Target, an ANTAR domain-containing protein from Aurantimonas (possibly a single domain of it): MDQIQTQALEAVARASAAGSLLIVRQTAARIATANGISSEEHIDELARIIIGEGGRLGVAMEPGLREAIERLKSEGGGSSVAL

Starting antibody Fv: VH: EVQLLQSGAELVRPGALVKLSCKASGFTITRLVIHWVKQRPEQGLEWFGWIIPSVNITIYDPKFQGKASITADTSSNTAYLQLSSLTSEDTAVYYCAGVVLGRPDKQYWGQGTSVTVSS VL: DVLMTQTPLSLPVSLGDQASISCRSSQSLQMINGISLLEWYLQKPGQSPKLLIYKASNRVSGVPDRFSGSGSGTDFTLKISRVEAEDLGVYYCFQKMHEPFTFGGGTKLEIK

Modelled complex:
Amino acid sequence: MDQIQTQALEAVARASAAGSLLIVRQTAARIATANGISSEEHIDELARIIIGEGGRLGVAMEPGLREAIERLKSEGGGSSVAL
Amino acid sequence: EVQLLQSGAELVRPGALVKLSCKASGFTITRLVIHWVKQRPEQGLEWFGWIIPSVNITIYDPKFQGKASITADTSSNTAYLQLSSLTSEDTAVYYCAGVVLGRPDKQYWGQGTSVTVSS
Amino acid sequence: DVLMTQTPLSLPVSLGDQASISCRSSQSLQMINGISLLEWYLQKPGQSPKLLIYKASNRVSGVPDRFSGSGSGTDFTLKISRVEAEDLGVYYCFQKMHEPFTFGGGTKLEIK
Repeated sequence: MDQIQTQALEAVARASAAGSLLIVRQTAARIATANGISSEEHIDELARIIIGEGGRLGVAMEPGLREAIERLKSEGGGSSVAL
Repeated sequence: EVQLLQSGAELVRPGALVKLSCKASGFTITRLVIHWVKQRPEQGLEWFGWIIPSVNITIYDPKFQGKASITADTSSNTAYLQLSSLTSEDTAVYYCAGVVLGRPDKQYWGQGTSVTVSS
Repeated sequence: DVLMTQTPLSLPVSLGDQASISCRSSQSLQMINGISLLEWYLQKPGQSPKLLIYKASNRVSGVPDRFSGSGSGTDFTLKISRVEAEDLGVYYCFQKMHEPFTFGGGTKLEIK
């Protein structure tokens, strides 16, 4: 509980500090994997925590990587999604 | 109204250790990210780390690992920079810069602290 | 580390001239939402750096509209349409996309 939630809050604060775009599902999945968790319900819980804190800290967020890639293609932009 | 006040100039010998302070007023440091920037005489700006006090995350440029220690004390609303094993290469002005979380346009720079390492 | 190359190193001007400063990065600074994490600072002698432009093209409140930032990805420009005495000093670009964050080498805007 506390360790995984702390890691989520840290990821959001870091994105807020840098002004970078946070990919919600990817971030939740990465934290879950780093803690030996593959449960969809845990990933969903982390995603909710990330969305809530991201809103509080004014972070631009995308729900998932697929949506982020589609936006990049339509805008003709470079790479630059932090993984 | 928001201000970062840095500690006074330091004249120290090689091999010494110095601890610089950066006190925030008008704003709690838990709403800021604090960057540290070095400027050697007649040289440009060099970023070497930041701290996010709200989550106690500190990130360093690898070149400054072991040289610099960045901390924050939320109870005194102060960030600190400790420099160890000082050499002439550490002679510089050191700035702290606070940026409001989520507002990259809202920045507050300290006045800089001059550190001179002299034999 | 991302290398930030500024040109020119020194830019002598007469008051009222247009000035143009280039900053090029060794890696893209553009996020997938199209925004480039590139900032411009002015440092006047004896003073702390002052933020002028953030996210490549956004002027900070209080910065005169004669300052404009443009570019995306790896190629960025700061323009000053009519240089005034208060604009003299050293200009730095700074990237916040890739850690460690890095400054350009600086461009000194000075009187001819």

The site runs along a target helix carrying Glu10, Ala13, Arg14, Ser16, Ala17 and Ala18, then into a loop with Gly19, Ser20, Leu21 and Ile23. At the outset, the heavy chain covers most of the helix and light CDR-L1 lies against the loop.

Antibody residues are marked heavy or light and numbered sequentially along each chain. Each round tests substitutions on the incumbent, the best design so far. Every structure and every effect on binding here comes from computation, not experiment.

## Round 1: light 97

Problem: Does light p.Met97Gly compromise predicted recognition of the target?

Solution: Yes, recognition is compromised. Light Met97, in CDR-L3, has no steady target contact, yet the glycine variant cannot be placed reliably on the target. The contacts do not explain this, though glycine may loosen the loop.

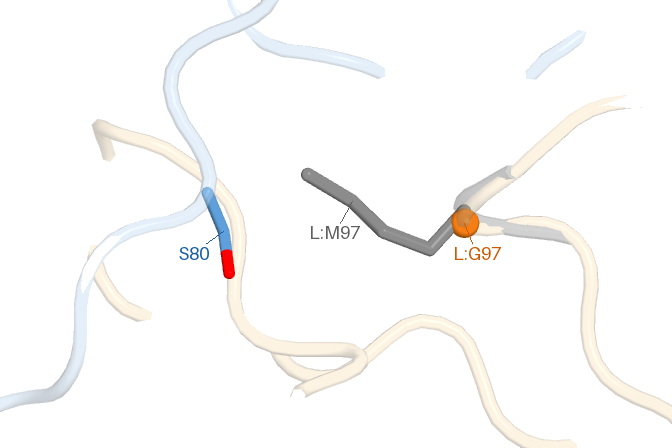
Light p.Met97Gly laid onto the incumbent's pose, with the old side chain in gray, the new residue in orange and target Ser80 in blue. In every panel, a dashed line is a polar contact in that particular model; the description keeps to bonds found in a majority of the models.

## Round 2: light 37

Problem: Suppose we swap in light p.Leu37Val. Would that be a predicted upgrade for binding?

Solution: No, a downgrade. Light Leu37, in CDR-L1, rests against target Gly19, and with valine no dependable pose emerges. Glycine offers no side chain to meet halfway, so the shorter valine may fall short.

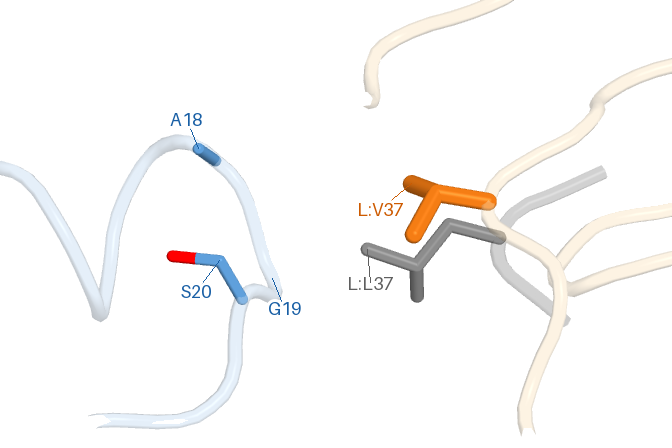
Light p.Leu37Val beside target Ala18, Gly19 and Ser20.

## Round 3: heavy 101

Problem: Is heavy p.Leu101Lys predicted to be a gain-of-affinity substitution?

Solution: No, it reduces predicted affinity. Heavy Leu101, in CDR-H3, lies against target Ser16 and Ala17, whereas the lysine variant's placement is uncertain. Neither target residue can balance a positive charge, which probably makes lysine costly to bury.

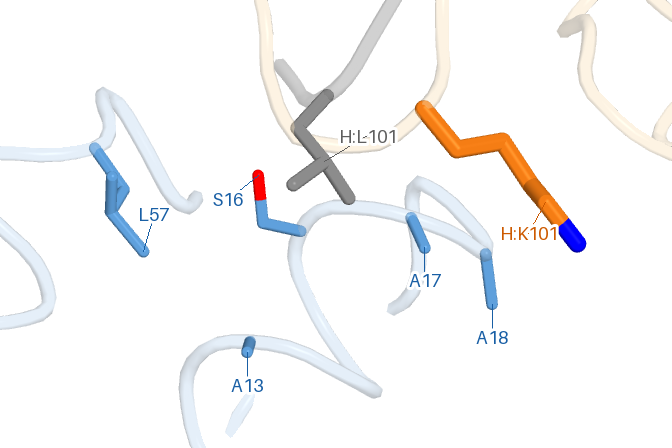
Heavy p.Leu101Lys near target Ala13, Ser16, Ala17 and Leu57.

## Round 4: heavy 55, 103 and 107

Problem: Say we engineer in heavy p.Val55Ile/p.Arg103Asn/p.Gln107Asn. Does the model give a gain, a loss or no real change in binding?

Solution: A loss, with no trustworthy pose. Heavy Val55, in CDR-H2, touches target Glu10 and Ala13, while heavy Arg103 and Gln107 have no lasting contact. Isoleucine might crowd the helix, or the asparagines might reshape CDR-H3; we cannot separate these possibilities.

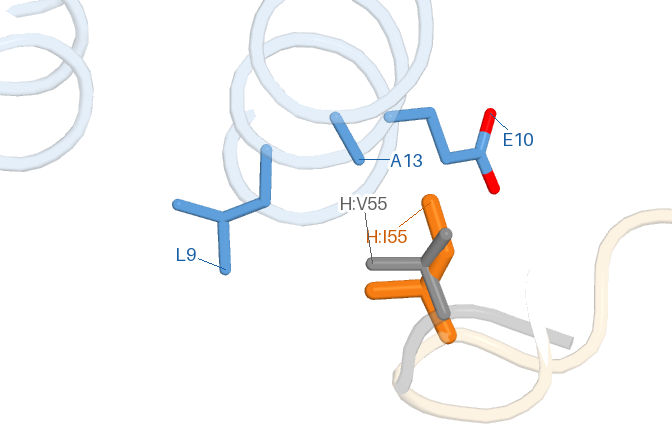
Heavy p.Val55Ile beside target Leu9, Glu10 and Ala13.

## Round 5: heavy 57 and 101, light 96

Problem: Is the antibody predicted to bind better with heavy p.Ile57Tyr/p.Leu101Phe and light p.Lys96Asp?

Solution: No, worse. In the incumbent, heavy Ile57 meets target Glu10, heavy Leu101 meets target Ser16 and Ala17, and light Lys96 grazes target Ala17 and Ala18. The variant finds no convincing position. Two aromatic rings may be too bulky against the helix, but the charge reversal could also be responsible.

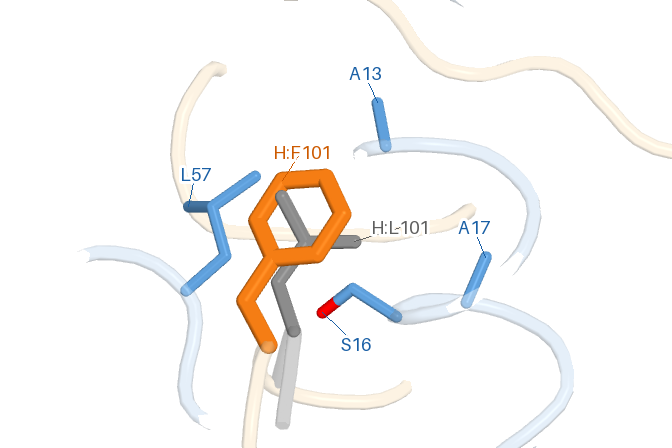
Heavy p.Leu101Phe laid onto the incumbent's pose, near target Ala13, Ser16, Ala17 and Leu57.

## Round 6: light 34 and 97

Problem: In brief, what is the expected effect of light p.Gly34Tyr/p.Met97Thr on binding?

Solution: We expect diminished binding. Neither original residue holds a steady contact, and the variant's pose is unresolved, so contacts offer no explanation. Either substitution might disturb the shape of its loop.

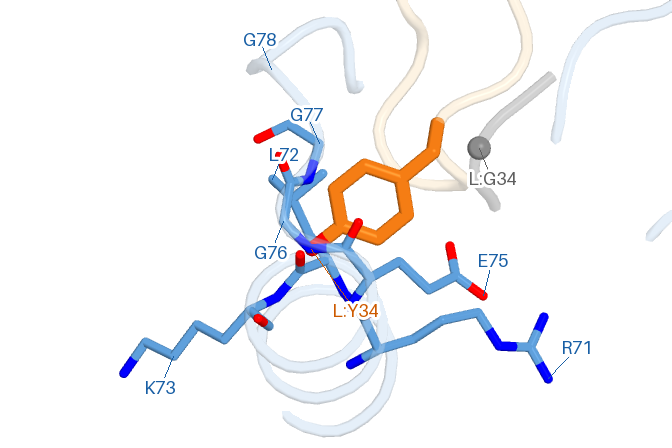
Light p.Gly34Tyr laid onto the incumbent's pose, near target Arg71, Leu72, Lys73 and Glu75.

## Round 7: light 99

Problem: Does light p.Glu99Phe compromise recognition in the model?

Solution: Yes, it does. Light Glu99, in CDR-L3, forms a salt bridge with target Arg14, which uncharged phenylalanine cannot do. No reliable pose remains, suggesting that this arginine needs an acidic partner.

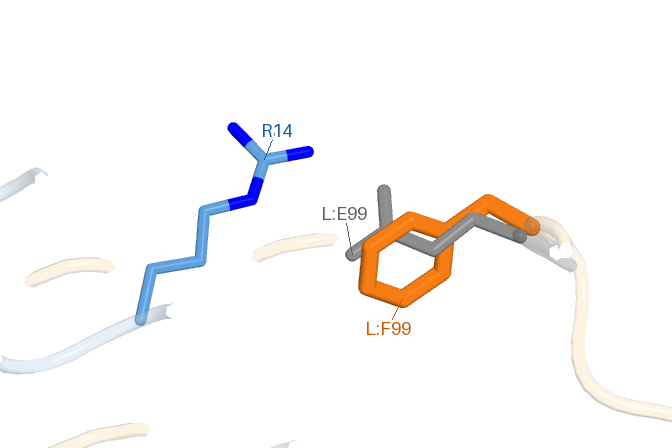
Light p.Glu99Phe laid onto the incumbent's pose, opposite target Arg14.

## Round 8: light 33

Problem: Suppose light p.Asn33Gln goes in. Should we expect an upgrade for binding?

Solution: No, a downgrade. Light Asn33 sits against target Leu21, and the glutamine variant cannot be positioned with confidence. Both side chains end in an amide, so the extra length is the likely difficulty.

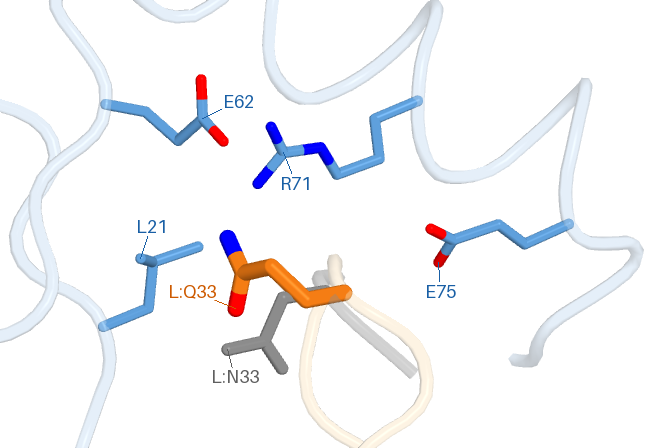
Light p.Asn33Gln laid onto the incumbent's pose, near target Leu21, Glu62, Arg71 and Glu75.

## Round 9: heavy 54 and 59

Problem: Does heavy p.Ser54Asp/p.Ile59Arg count as a predicted gain of affinity?

Solution: Yes, predicted affinity improves greatly, and this becomes the incumbent. Heavy Ser54 has no steady contact, but aspartate there makes both a salt bridge and a backbone hydrogen bond with target Arg56. Heavy Arg59 lies against target Arg14, as isoleucine does, although it brings two positive charges close together.

The pose also shifts. Heavy Trp50 gives up target Ala18 and gains Ala13 and Arg14, heavy Val55 reaches target Leu9, and heavy Ile52 leaves target Arg14 and Ala17. The new salt bridge is the most plausible source of the gain, but neither substitution is tested alone.

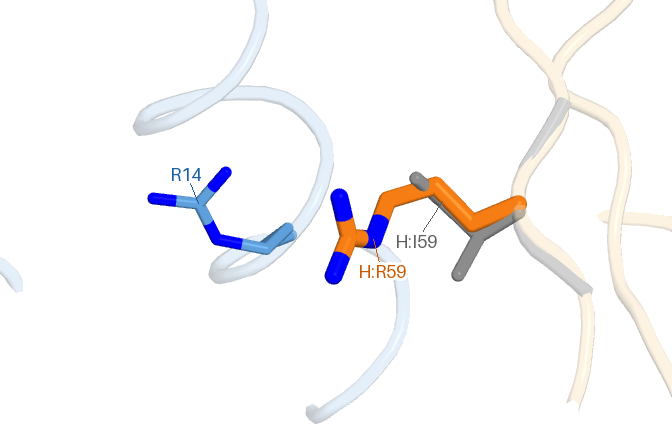
Heavy p.Ile59Arg beside target Arg14, with the old binder laid onto the new pose.

## Round 10: heavy 35 and 102

Problem: Say we build in heavy p.His35Leu/p.Gly102Phe. Is the predicted result a gain, a loss or no real change?

Solution: A large loss, leaving the pose undetermined. Heavy His35 only brushes target Ala17, and heavy Gly102 only brushes target Leu57 and Gly58. A ring may not fit where glycine sits, though replacing the histidine could also unsettle the binding surface.

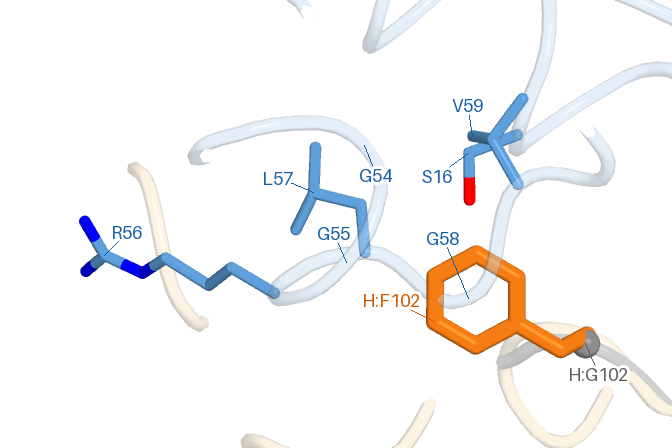
Heavy p.Gly102Phe laid onto the incumbent's pose, near target Ser16, Arg56, Leu57 and Gly58.

## Round 11: light 99

Problem: Does the modelled antibody bind better with light p.Glu99Asp?

Solution: Yes, better, and it takes over as incumbent. In the shifted pose, light Glu99 makes only slight contact with target Arg14, whereas aspartate forms a salt bridge. Two hydrogen bonds also appear, from the backbone of light Met97 to target Arg14 and from heavy Arg31 to the backbone of target Arg56. The shorter acid seems to place the same charge more usefully.

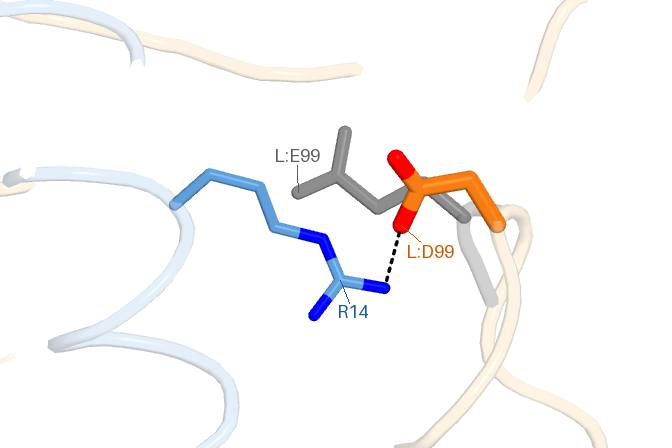
Light p.Glu99Asp opposite target Arg14.

## Round 12: heavy 31 and 33, light 101

Problem: Briefly, what should we expect heavy p.Arg31Ser/p.Val33Thr with light p.Phe101Leu to do to binding?

Solution: We expect it to diminish binding sharply, and no credible pose survives. Serine is probably too short for heavy Arg31's hydrogen bond to the target Arg56 backbone. Heavy Val33 covers target Ala17, and light Phe101 covers target Ala17 and Ala18. Threonine adds polarity to that nonpolar patch and leucine shrinks the cover, so any of the three could contribute.

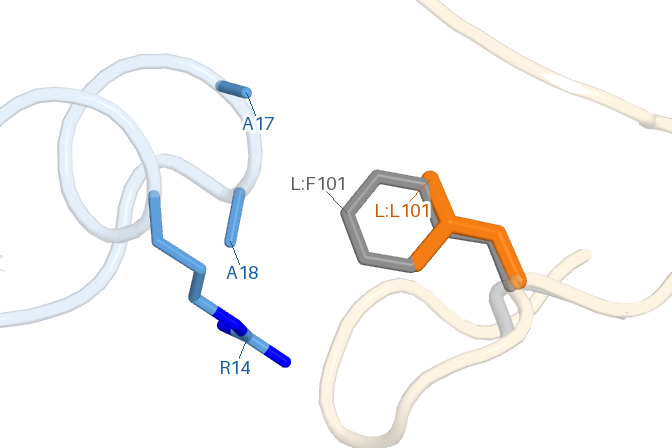
Light p.Phe101Leu laid onto the incumbent's pose, near target Arg14, Ala17 and Ala18.

## Round 13: heavy 50

Problem: Is predicted recognition compromised by heavy p.Trp50Phe?

Solution: Yes, severely. Heavy Trp50 spans target Ala13, Arg14 and Ala17, and with phenylalanine the model cannot settle on a pose. This single substitution suggests that an aromatic ring is not enough: the helix face appears to need tryptophan's breadth.

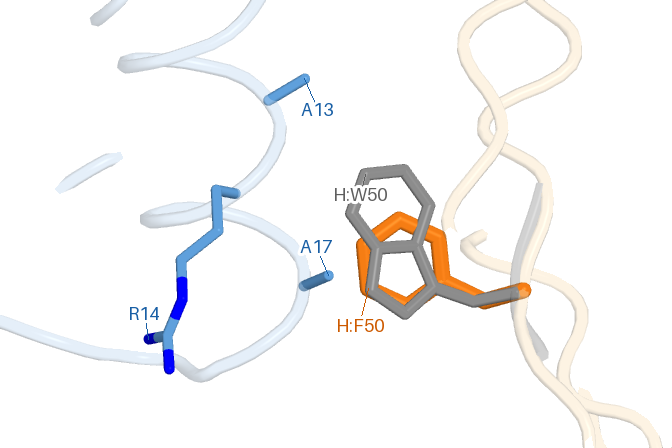
Heavy p.Trp50Phe laid onto the incumbent's pose, against target Ala13, Arg14 and Ala17.

## Round 14: light 37 and 97

Problem: Suppose we introduce light p.Leu37Met/p.Met97Phe. Would the computed binding be an upgrade?

Solution: No, a downgrade. Light Leu37 now rests on target Ser20, while methionine meets target Gly19 instead. Light Phe97 keeps the backbone hydrogen bond to target Arg14, but light Ile32 loses touch with target Leu65. Poorer packing by CDR-L1 may be the cost, though either substitution could cause it.

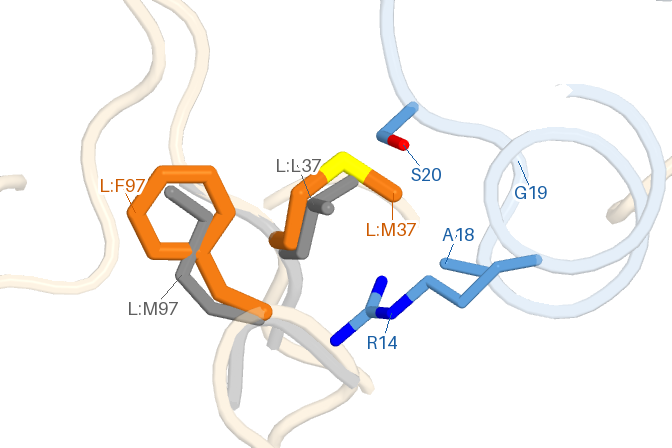
Light p.Leu37Met/p.Met97Phe near target Arg14, Ala18, Gly19 and Ser20.

## Round 15: heavy 102, light 32 and 101

Problem: Is heavy p.Gly102Thr with light p.Ile32Glu/p.Phe101Pro a gain-of-affinity combination in the model?

Solution: No, predicted affinity drops steeply. The antibody adopts a different pose, with heavy Thr102 against target Leu21 and Glu62 rather than near Leu57 and Gly58. Light Ile32 covers target Ile23 and Leu65, and light Phe101 covers target Ala17 and Ala18, but neither replacement keeps a steady contact. Losing two hydrophobic patches plausibly outweighs the new contacts.

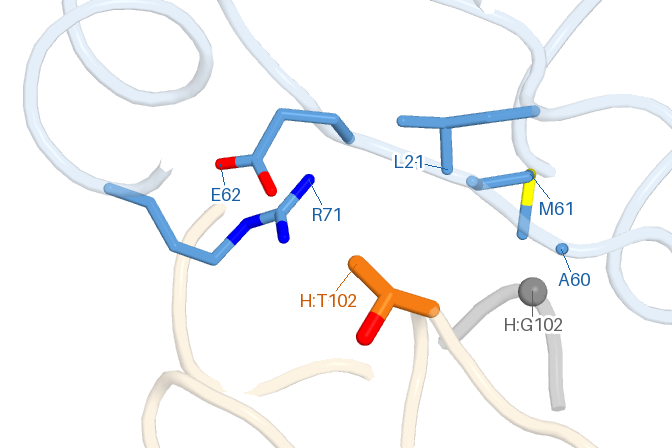
Heavy p.Gly102Thr near target Leu21, Ala60, Met61 and Glu62, with the old binder laid onto the new pose.

## Round 16: heavy 58, light 31 and 33

Problem: Say we add heavy p.Thr58Ser and light p.Met31Glu/p.Asn33Asp. Gain, loss or no real change in predicted binding?

Solution: A gain, giving a new incumbent. Light Glu31 keeps methionine's contacts with target Ser20 and Leu21 and adds a hydrogen bond to the Leu21 backbone. Light Asp33, about the size of asparagine, stays against target Leu21. Heavy 58 has no steady contact either way, and light Ile32 loses target Leu65. Loops often expose backbone groups, so the added hydrogen bond is a reasonable explanation, although it is not isolated.

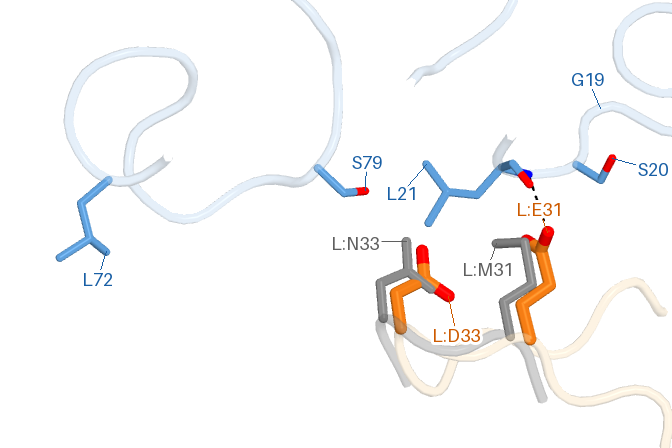
Light p.Met31Glu/p.Asn33Asp beside target Gly19, Ser20 and Leu21.

## Round 17: heavy 101

Problem: Do we predict better binding with heavy p.Leu101Ser?

Solution: No, worse. Heavy Leu101 now leans on target Leu57, whereas serine merely skims target Ser16 and Leu57. Heavy Arg31 also loses its hydrogen bond to the target Arg56 backbone. Together with the lysine result, this suggests the position prefers a medium-sized hydrophobic side chain.

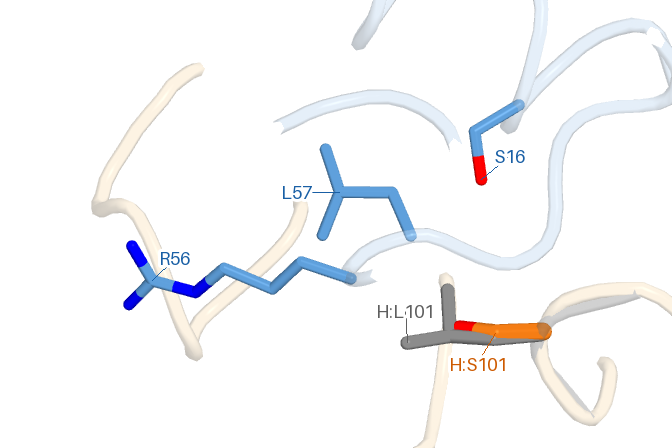
Heavy p.Leu101Ser near target Ser16, Arg56 and Leu57.

## Round 18: heavy 52 and 102, light 98

Problem: In short, what is the expected effect of heavy p.Ile52Phe/p.Gly102Ser with light p.His98Gln?

Solution: Binding is expected to diminish greatly. Heavy Phe52 keeps isoleucine's contact with target Ala13 and adds target Leu57. Heavy Ser102 hydrogen bonds to the target Gly58 backbone, which glycine only grazes. Light 98 scarcely reaches target Arg14 in either form, while light Phe101 gains contact with it.

However, heavy Arg31 and Asp54 both lose their backbone hydrogen bonds with target Arg56, and heavy Ile57 loses target Ala13. The added bulk may pry these contacts apart, though no single substitution can be blamed.

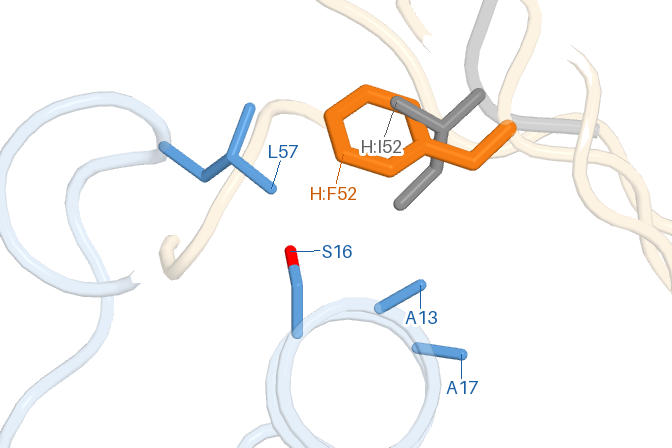
Heavy p.Ile52Phe near target Ala13, Ser16, Ala17 and Leu57.

## The resulting design

The best design is the incumbent from round 16: VH: EVQLLQSGAELVRPGALVKLSCKASGFTITRLVIHWVKQRPEQGLEWFGWIIPDVNISRYDPKFQGKASITADTSSNTAYLQLSSLTSEDTAVYYCAGVVLGRPDKQYWGQGTSVTVSS VL: DVLMTQTPLSLPVSLGDQASISCRSSQSLQEIDGISLLEWYLQKPGQSPKLLIYKASNRVSGVPDRFSGSGSGTDFTLKISRVEAEDLGVYYCFQKMHDPFTFGGGTKLEIK

It carries heavy p.Ser54Asp/p.Thr58Ser/p.Ile59Arg and light p.Met31Glu/p.Asn33Asp/p.Glu99Asp. It is predicted to bind far better than the starting antibody, with a confidently modelled interface.

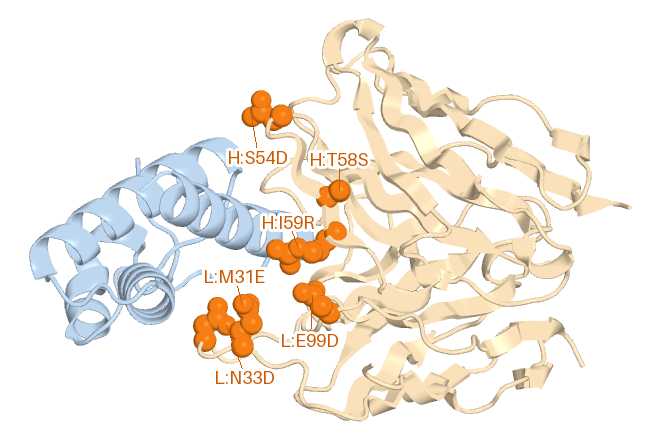
The whole final complex, with the target in pale blue, the binder in pale orange and side chains that differ from the start as orange spheres.

## What this target wants

The predictions favor an acidic partner for each of two target arginines. Heavy Asp54 pairs with target Arg56, supported by heavy Arg31 at the backbone. Light Asp99 pairs with target Arg14, supported by the backbone of light Met97. Heavy Arg59 is accommodated nearby, but its own value is unknown.

They also favor close hydrophobic cover. Heavy Trp50, Val33 and Ile52, with light Phe101, cover the target's helical alanines, while heavy Val55, Ile57 and Leu101 between them meet target Leu9 and Leu57. Along the target loop, the preferred arrangement has light Glu31 bonding to the Leu21 backbone, a short side chain at light 33, and hydrophobic light Ile32 and Leu37 against target Ile23 and Ser20.

The predictions argue against shrinking heavy Trp50 or light Leu37, putting lysine or serine at heavy 101, lengthening light 33, removing the acid at light 99, or placing glycine at light 97. Replacing heavy Gly102 or adding aromatic rings at heavy 52, 57 or 101 also looks unfavorable, though that evidence comes only from combined substitutions.